# A helical minibinder against Trichuris phospholipase A2

The target is a phospholipase A2 from the whipworm Trichuris. Its site is a largely helical surface rich in aromatic side chains, bordered by loops and a short strand.

Target sequence: MRSLIKFSMVSFLLAQLCRGVPRVQFLKSTLNSAITCATNRTLDSFDGHGCWCKEKGQTGEPVDEIDNCCKYHEISINKLLNSSYCNSFQSFAFPYSVLCSKSKDGNKPICQTDFGNTCARYLCAYDVWLASCLKKYLNTLPPGFKAPCLHKANDEW

Starting binder, 65 residues: QDDDAFEDQQEFFEQFMEQLEELFEKAEEQGNDEKFDEMFQEFLAYFLDNGEGVDVEELVEKFFQ

Here is the predicted structure of the unmutated complex.
Amino acid sequence: MRSLIKFSMVSFLLAQLCRGVPRVQFLKSTLNSAITCATNRTLDSFDGHGCWCKEKGQTGEPVDEIDNCCKYHEISINKLLNSSYCNSFQSFAFPYSVLCSKSKDGNKPICQTDFGNTCARYLCAYDVWLASCLKKYLNTLPPGFKAPCLHKANDEW
Amino acid sequence: QDDDAFEDQQEFFEQFMEQLEELFEKAEEQGNDEKFDEMFQEFLAYFLDNGEGVDVEELVEKFFQ
């Protein structure tokens, strides 16, 4: 999914004569906001962990629960972007935003979406799910640690 | 592979996906976007707080009686 986000940035910038916020930059910003709210770690601190928390070469069995969070997020985003809800400029021009709600049990990312924007609602739901999943298993991952993708088989070749 | 955490994650993910789609489908039936938004936020907050499924029909009744 991170590769799709970066692919969208390149495609959006090249295809868009729009003067608005770059599509991938905005999506990355809101995802980072959700993850940072829930975990106190940036999106980039997870980038490169395992087989699925990366932009390219996502494949195989997850190496741990954090990696599995990333796998399911990728599955959900692929389903969404293959749907009729997000195949347009509208879904990238009017993304969600995140309100970080503070509580005794930790911070909780809250979706802020425009009325009627089904794509943004799905996207926020999946991003918040990822943030929650990462938070749940965060104690298994020292800050800055990134496990390698330990595949025995050639990337399914 | 037989880690209980992975089975828990799979069940949670699949339930979340199914219930989210059900929620959005019912919102289309209601046509009231403001009440849907309140229901949507409560649905998400529940999943974030509990890591468990929601009774979608009860939630819809709460907001769309």

The binder lay across this site with helices 1 and 2. All structures and outcomes here were computed, with binding judged from models of the complex rather than measured.

## Helix 1 and the face around target W129

Trial 1 introduced F16V and gave a far lower predicted affinity than the starting design. The binder's F16 had rested on target A125, Y126 and W129, whereas valine touched only W129, and the binder sat differently. A short, branched side chain probably could not span this broad hydrophobic patch.

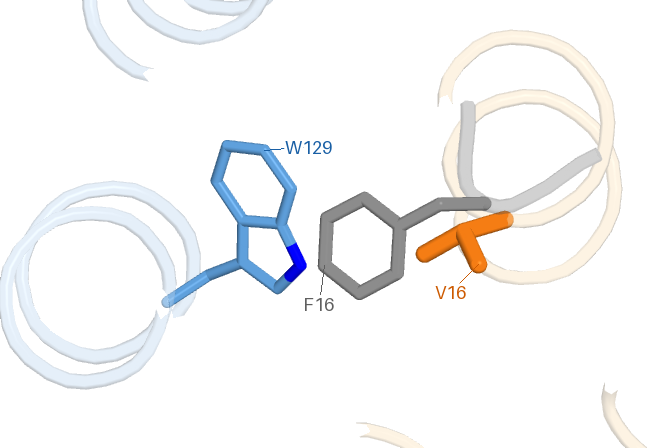
F16V near target W129, with the old binder overlaid on the new pose, the old side chain gray, the new one orange and target residues blue. Here and below, any dashes link polar atoms that lie close in one sampled model; some don't hold up in repeat predictions, and the text doesn't count them.

Trial 2 combined Q1P, A5V, F13M and L20V, which made predicted binding much worse. No reliable placement emerged. In helix 1, F13 had covered target Y72, I75, S76 and W129, and L20 had met Y122, A125 and Y126. Trimming both may have loosened the hydrophobic contact, although no single replacement could be blamed.

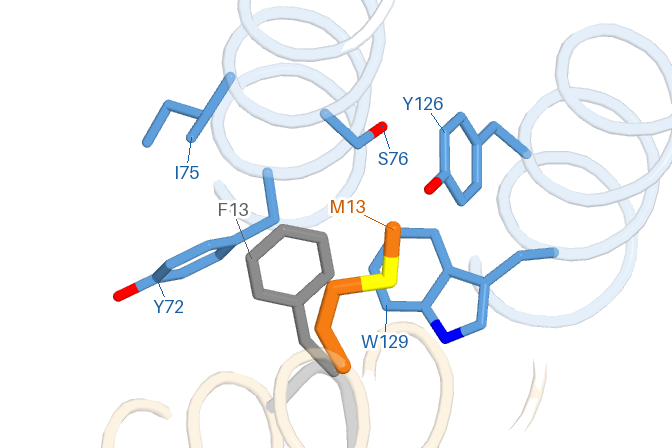
F13M with target Y72, I75, S76, Y126 and W129.

After F13M alone, in trial 3, the predicted affinity was lower. Methionine kept target Y72 and W129 and reached Y126, but lost I75 and S76. New contacts from binder Q10 and E21 did not compensate. In these surroundings, a flexible chain apparently fitted less well than the flat ring.

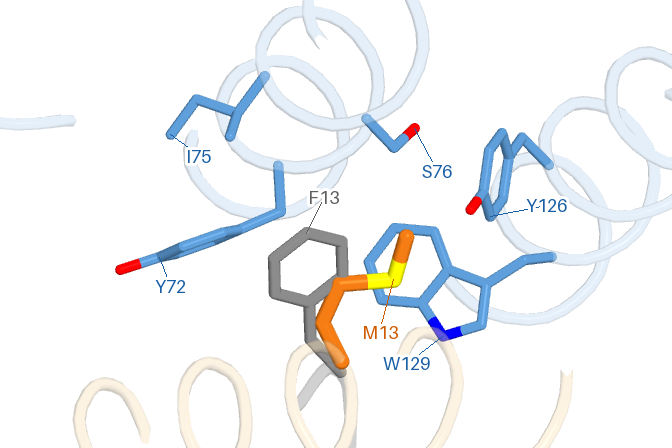
F13M beside target Y72, Y126 and W129.

Following F13Y, L20S, F40Y and L44I in trial 4, the binder was expected to bind far less tightly, and its position was uncertain. Binder L20, F40 and L44 had converged on target A125 from both helices. Hydroxyl groups at 20 and 40 may have been costly to bury there.

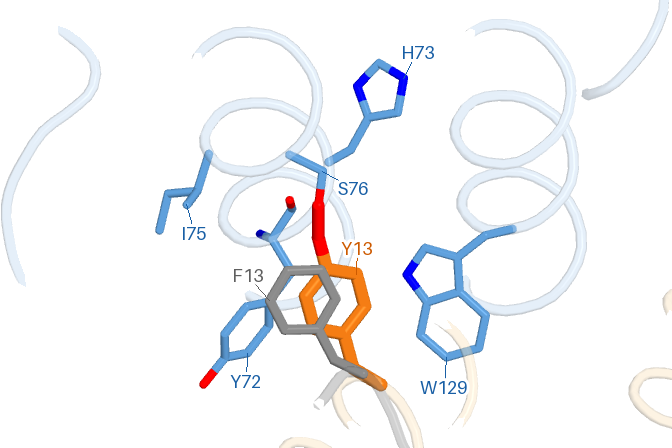
F13Y with target Y72, H73, I75, S76 and W129.

## The edge around target R121

Trial 5 introduced F24D, and predicted affinity fell sharply, with no dependable model of the complex. Further along helix 1, F24 had lain against target T118, R121 and Y122. Despite the nearby arginine, a short carboxylate was probably a poor substitute for a nonpolar surface.

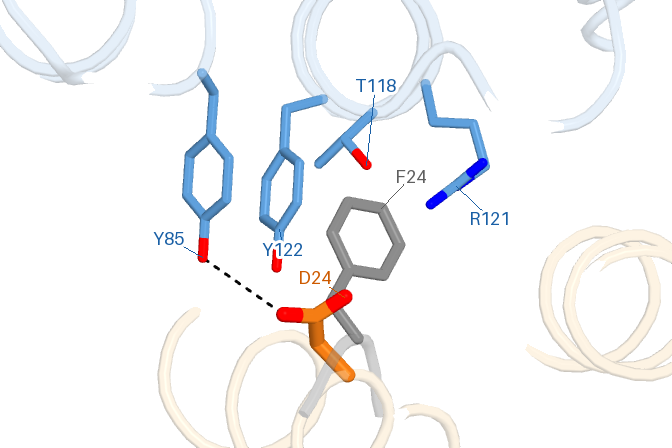
F24D with target Y85, T118, R121 and Y122.

In trial 6, D33Q made the binder a much poorer predicted partner. On helix 2, D33 had touched target F115, hydrogen-bonded to the G116 backbone and formed a salt bridge with R121. Glutamine kept only a hydrogen bond to R121, suggesting that the negative charge anchored this edge.

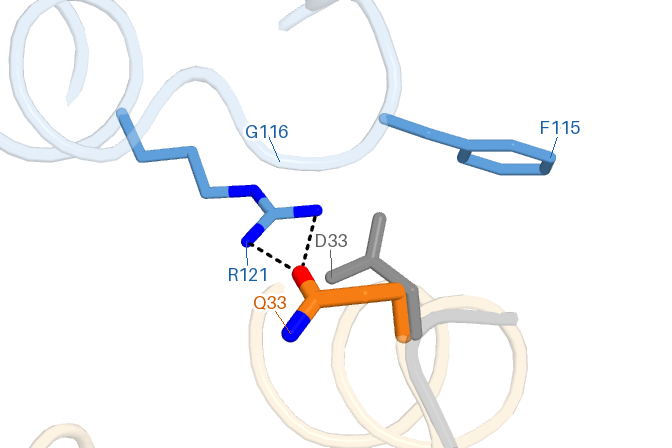
D33Q with target F115, G116 and R121.

After M17S, L20I, F36E and Q41W in trial 7, the computed affinity was far lower. The binder had no trustworthy placement. Its M17 had reached target S76, K79 and Y126, and F36 had leaned on R121. Both nonpolar contacts were put at risk, while tryptophan added bulk near target C111.

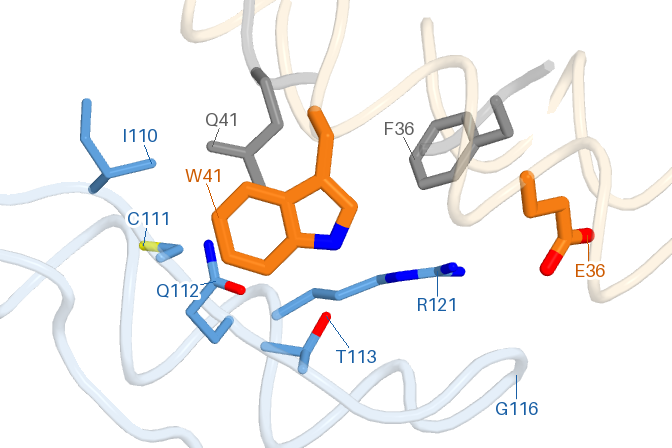
Q41W and F36E overlaid on the earlier pose, near target I110, C111 and R121.

Following F16Y, D33Y, L44A and D49S in trial 8, much weaker binding was predicted, again without a settled arrangement. The replacements removed the binder's acidic partners for target R121 and K108, and shortened the side chain facing C111 and A125. Any of these, or the new hydroxyl at 16, could have mattered.

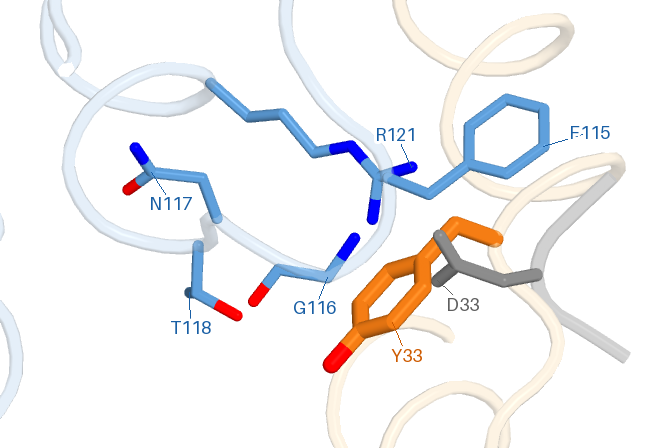
D33Y overlaid on the earlier pose, near target F115, G116 and R121.

## Binder position 13, beside target Y72

Trial 9 introduced F13L and gave a greatly reduced predicted affinity. The model could not place the binder with confidence. Leucine preserved hydrophobicity but lacked the flat ring that had lain against target Y72 and W129, so shape apparently mattered in this binder.

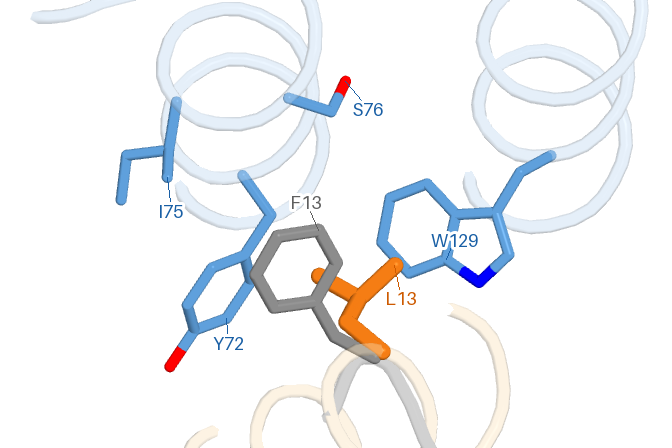
F13L overlaid on the earlier pose, near target Y72, I75, S76 and W129.

In trial 10, F13Q made predicted binding far worse. With no reliable placement, the glutamine's contacts were unknown. Putting an amide on this aromatic patch, with the rest of the starting binder unchanged, presumably cost packing without adequate compensation.

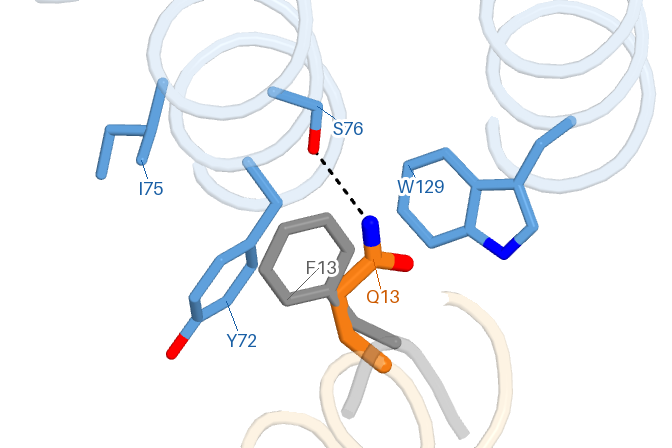
F13Q with target Y72, I75, S76 and W129.

## The strand at target C111

After Q41N in trial 11, the predicted affinity was higher, and this became the best design so far. On helix 2, Q41 had simply touched target C111. Asparagine also met I110 and hydrogen-bonded to the C111 backbone. Being one methylene shorter, it probably held its amide at a better distance from the strand.

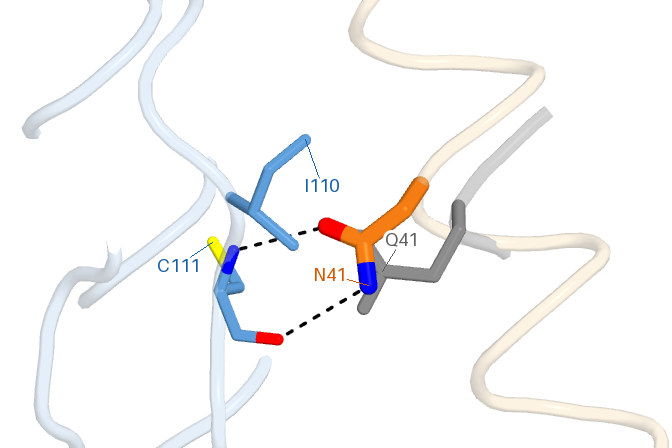
Q41N with target I110 and C111.

## Helix 1 along target E65, Y72 and Y122

Following D2N, Q9I, Q10K and D33E in trial 12, tighter binding was predicted, and all were carried forward. Binder Q9 had hydrogen-bonded to target E65 and N68. Isoleucine gave up those bonds but extended its packing from E65, N68 and Y137 to Y72, W129 and C133.

Binder E33 preserved the links to target G116 and R121 and touched F115, K10 stayed on Y72, and N2 made no lasting contact. The wider nonpolar contact at 9 was a plausible source of the gain, but was never tested alone.

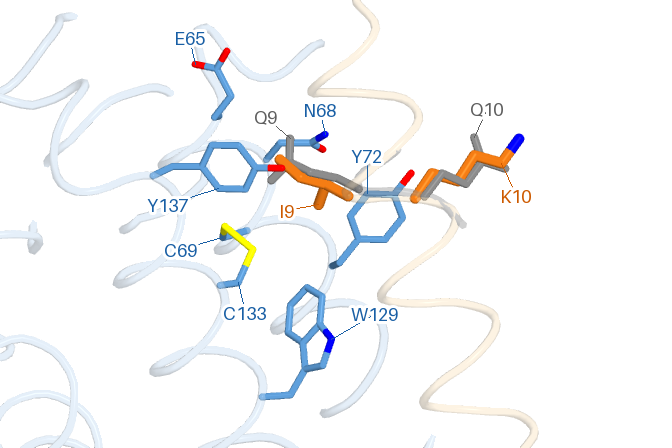
Q9I and Q10K with target E65, N68, Y72, W129, C133 and Y137.

Trial 13 introduced A5L, I9L, F13D and F24K, giving a predicted affinity far below that of the best design so far. No credible placement was found. Charges replaced the binder's rings on target Y72 and Y122, probably a costly exchange, although the reshaping at 5 and 9 may also have contributed.

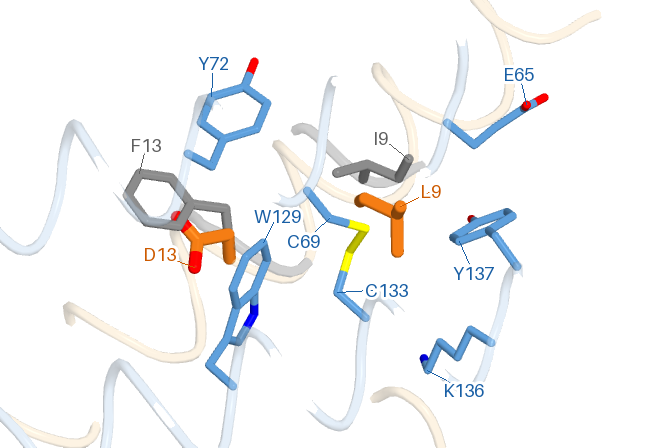
I9L and F13D overlaid on the earlier pose, near target E65, Y72, W129 and Y137.

In trial 14, F13M, E28M, F36W and D37E made modelled binding much worse. Binder M13 lost target I75, and E37 hydrogen-bonded to T113 in place of the salt bridge to R121. W36 still touched R121, while M28 had no stable partner. Binder E21 also lost its salt bridge to target K79. These shifts did not clearly explain so large a drop.

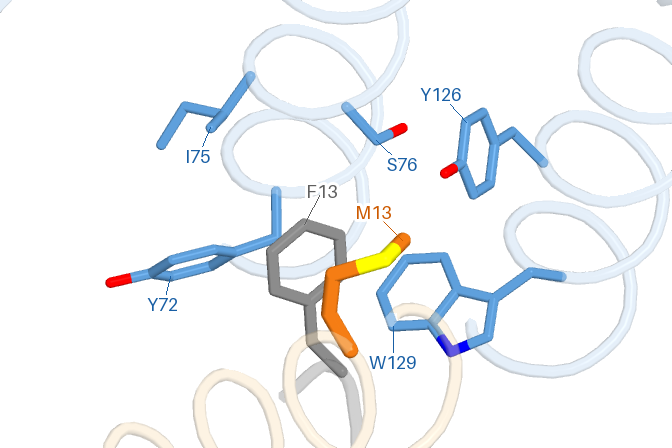
F13M with target Y72, I75, S76, Y126 and W129.

After F12N, F13Q, F24I and N50T in trial 15, the predicted affinity was higher, making this the best design so far. Binder N12 traded packing on target W129 and C133 for a hydrogen bond to W129. Q13 still lay against Y72 and W129 and hydrogen-bonded to the Y72 backbone. I24 retained only Y122, and T50 made no persistent contact.

Elsewhere, the backbone of binder F6 gained a hydrogen bond to target N68, while binder D37 lost its salt bridge to R121. Since F13Q alone had fared badly in the starting design, its effect seemed to depend on its neighbours, perhaps I9 or N12.

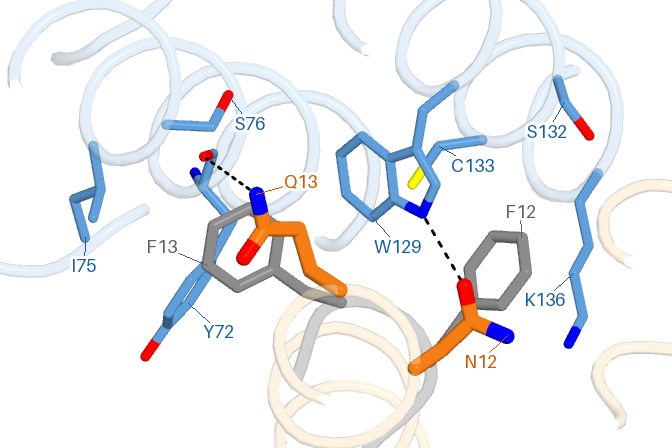
F13Q and F12N with target Y72, S76, W129 and C133.

## Helix 2 and the loop beyond it

Following E21K, E33Q, F36T and D49Y in trial 16, the binder was predicted to bind less tightly than the best design so far. Binder Q33 kept target F115 but lost G116 and R121, and T36 only grazed R121. Binder E28 lost its salt bridge to R121 as D37 regained one. K21 brushed target Y85 and Y122, and Y49 reached G106 and N107. As in trial 6, neutralizing position 33 was a likely cost, though here it was not isolated.

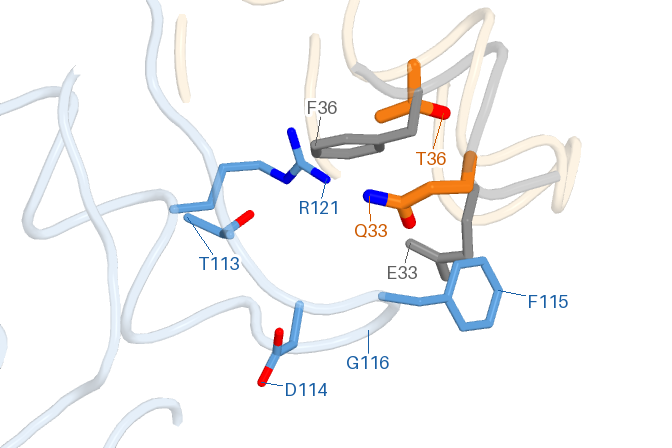
E33Q and F36T with target F115, G116 and R121.

Trial 17 introduced A5L, F36W, N41M and L44S, and predicted affinity dropped steeply, leaving the binder's position unresolved. Methionine could not reproduce N41's hydrogen bond to target C111, and serine offered little to replace L44's packing on C111, A125 and V128. Together they may have loosened helix 2.

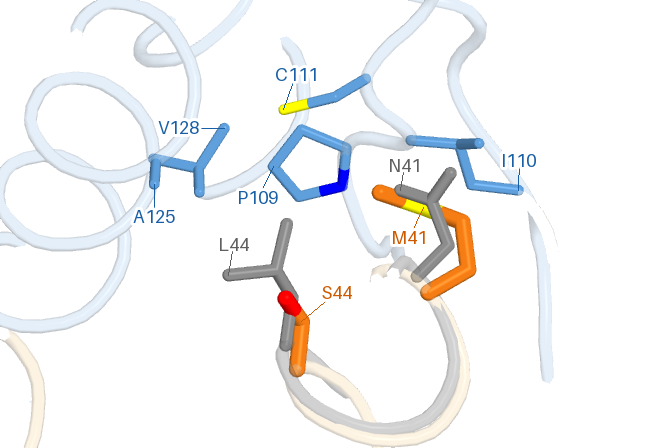
N41M and L44S overlaid on the earlier pose, near target I110, C111, A125 and V128.

In trial 18, G51D left predicted binding about the same and was not kept. The loop glycine had made no regular contact. Aspartate formed a salt bridge with target K136, and binder D37 regained R121. Such peripheral charge pairs may add little, because water competes for both partners.

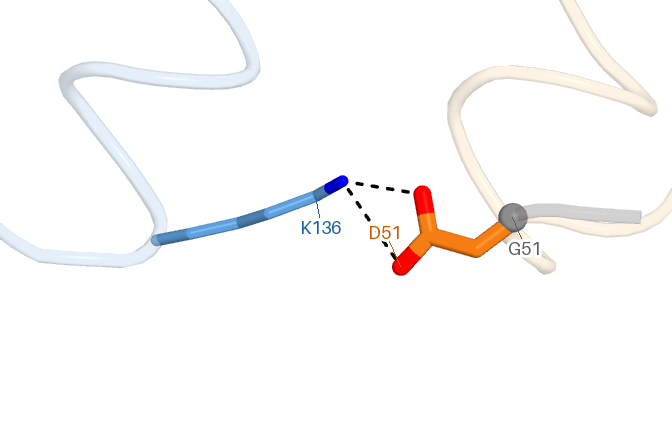
G51D with target K136.

## The complex and what the target wants

The best design overall came from trial 15 and carried D2N, Q9I, Q10K, F12N, F13Q, F24I, D33E, Q41N and N50T. Its interface was modelled with confidence, and its predicted binding was far better than the starting design's.

Final sequence: QNDDAFEDIKENQEQFMEQLEELIEKAEEQGNEEKFDEMFNEFLAYFLDTGEGVDVEELVEKFFQ

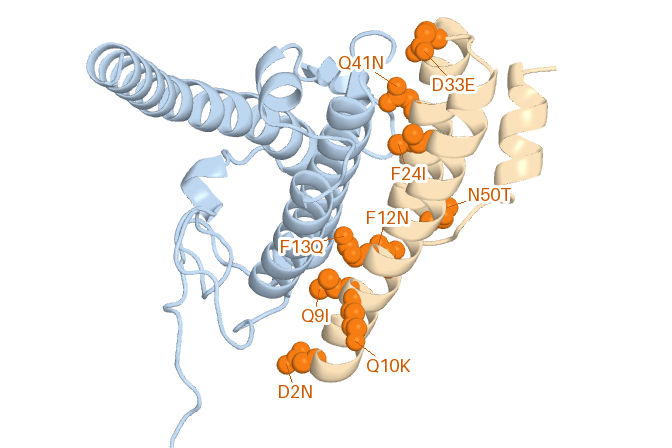
The final complex, with the target pale blue, the binder pale orange and the side chains that differ from the start as orange spheres.

The predictions favored a hydrophobic centre, with binder F16, M17, L20, F40 and L44 covering the target surface around A125, Y126 and W129. The evidence was most direct for the ring at 16. Binder F6 and I9 extended the contact toward target E65 and N68, and position 24 suited a nonpolar side chain against Y122.

At the edges, the models favored an acid at binder position 33, facing target G116 and R121, and asparagine at 41, bonding to the C111 backbone. Position 13 preferred phenylalanine in the starting binder, while glutamine served in the combination that included I9 and N12.

The predictions argued against shrinking the central hydrophobic side chains, placing aspartate at 24, neutralizing 33, or replacing F13 without regard to its neighbours. An added salt bridge to target K136 brought no clear predicted benefit.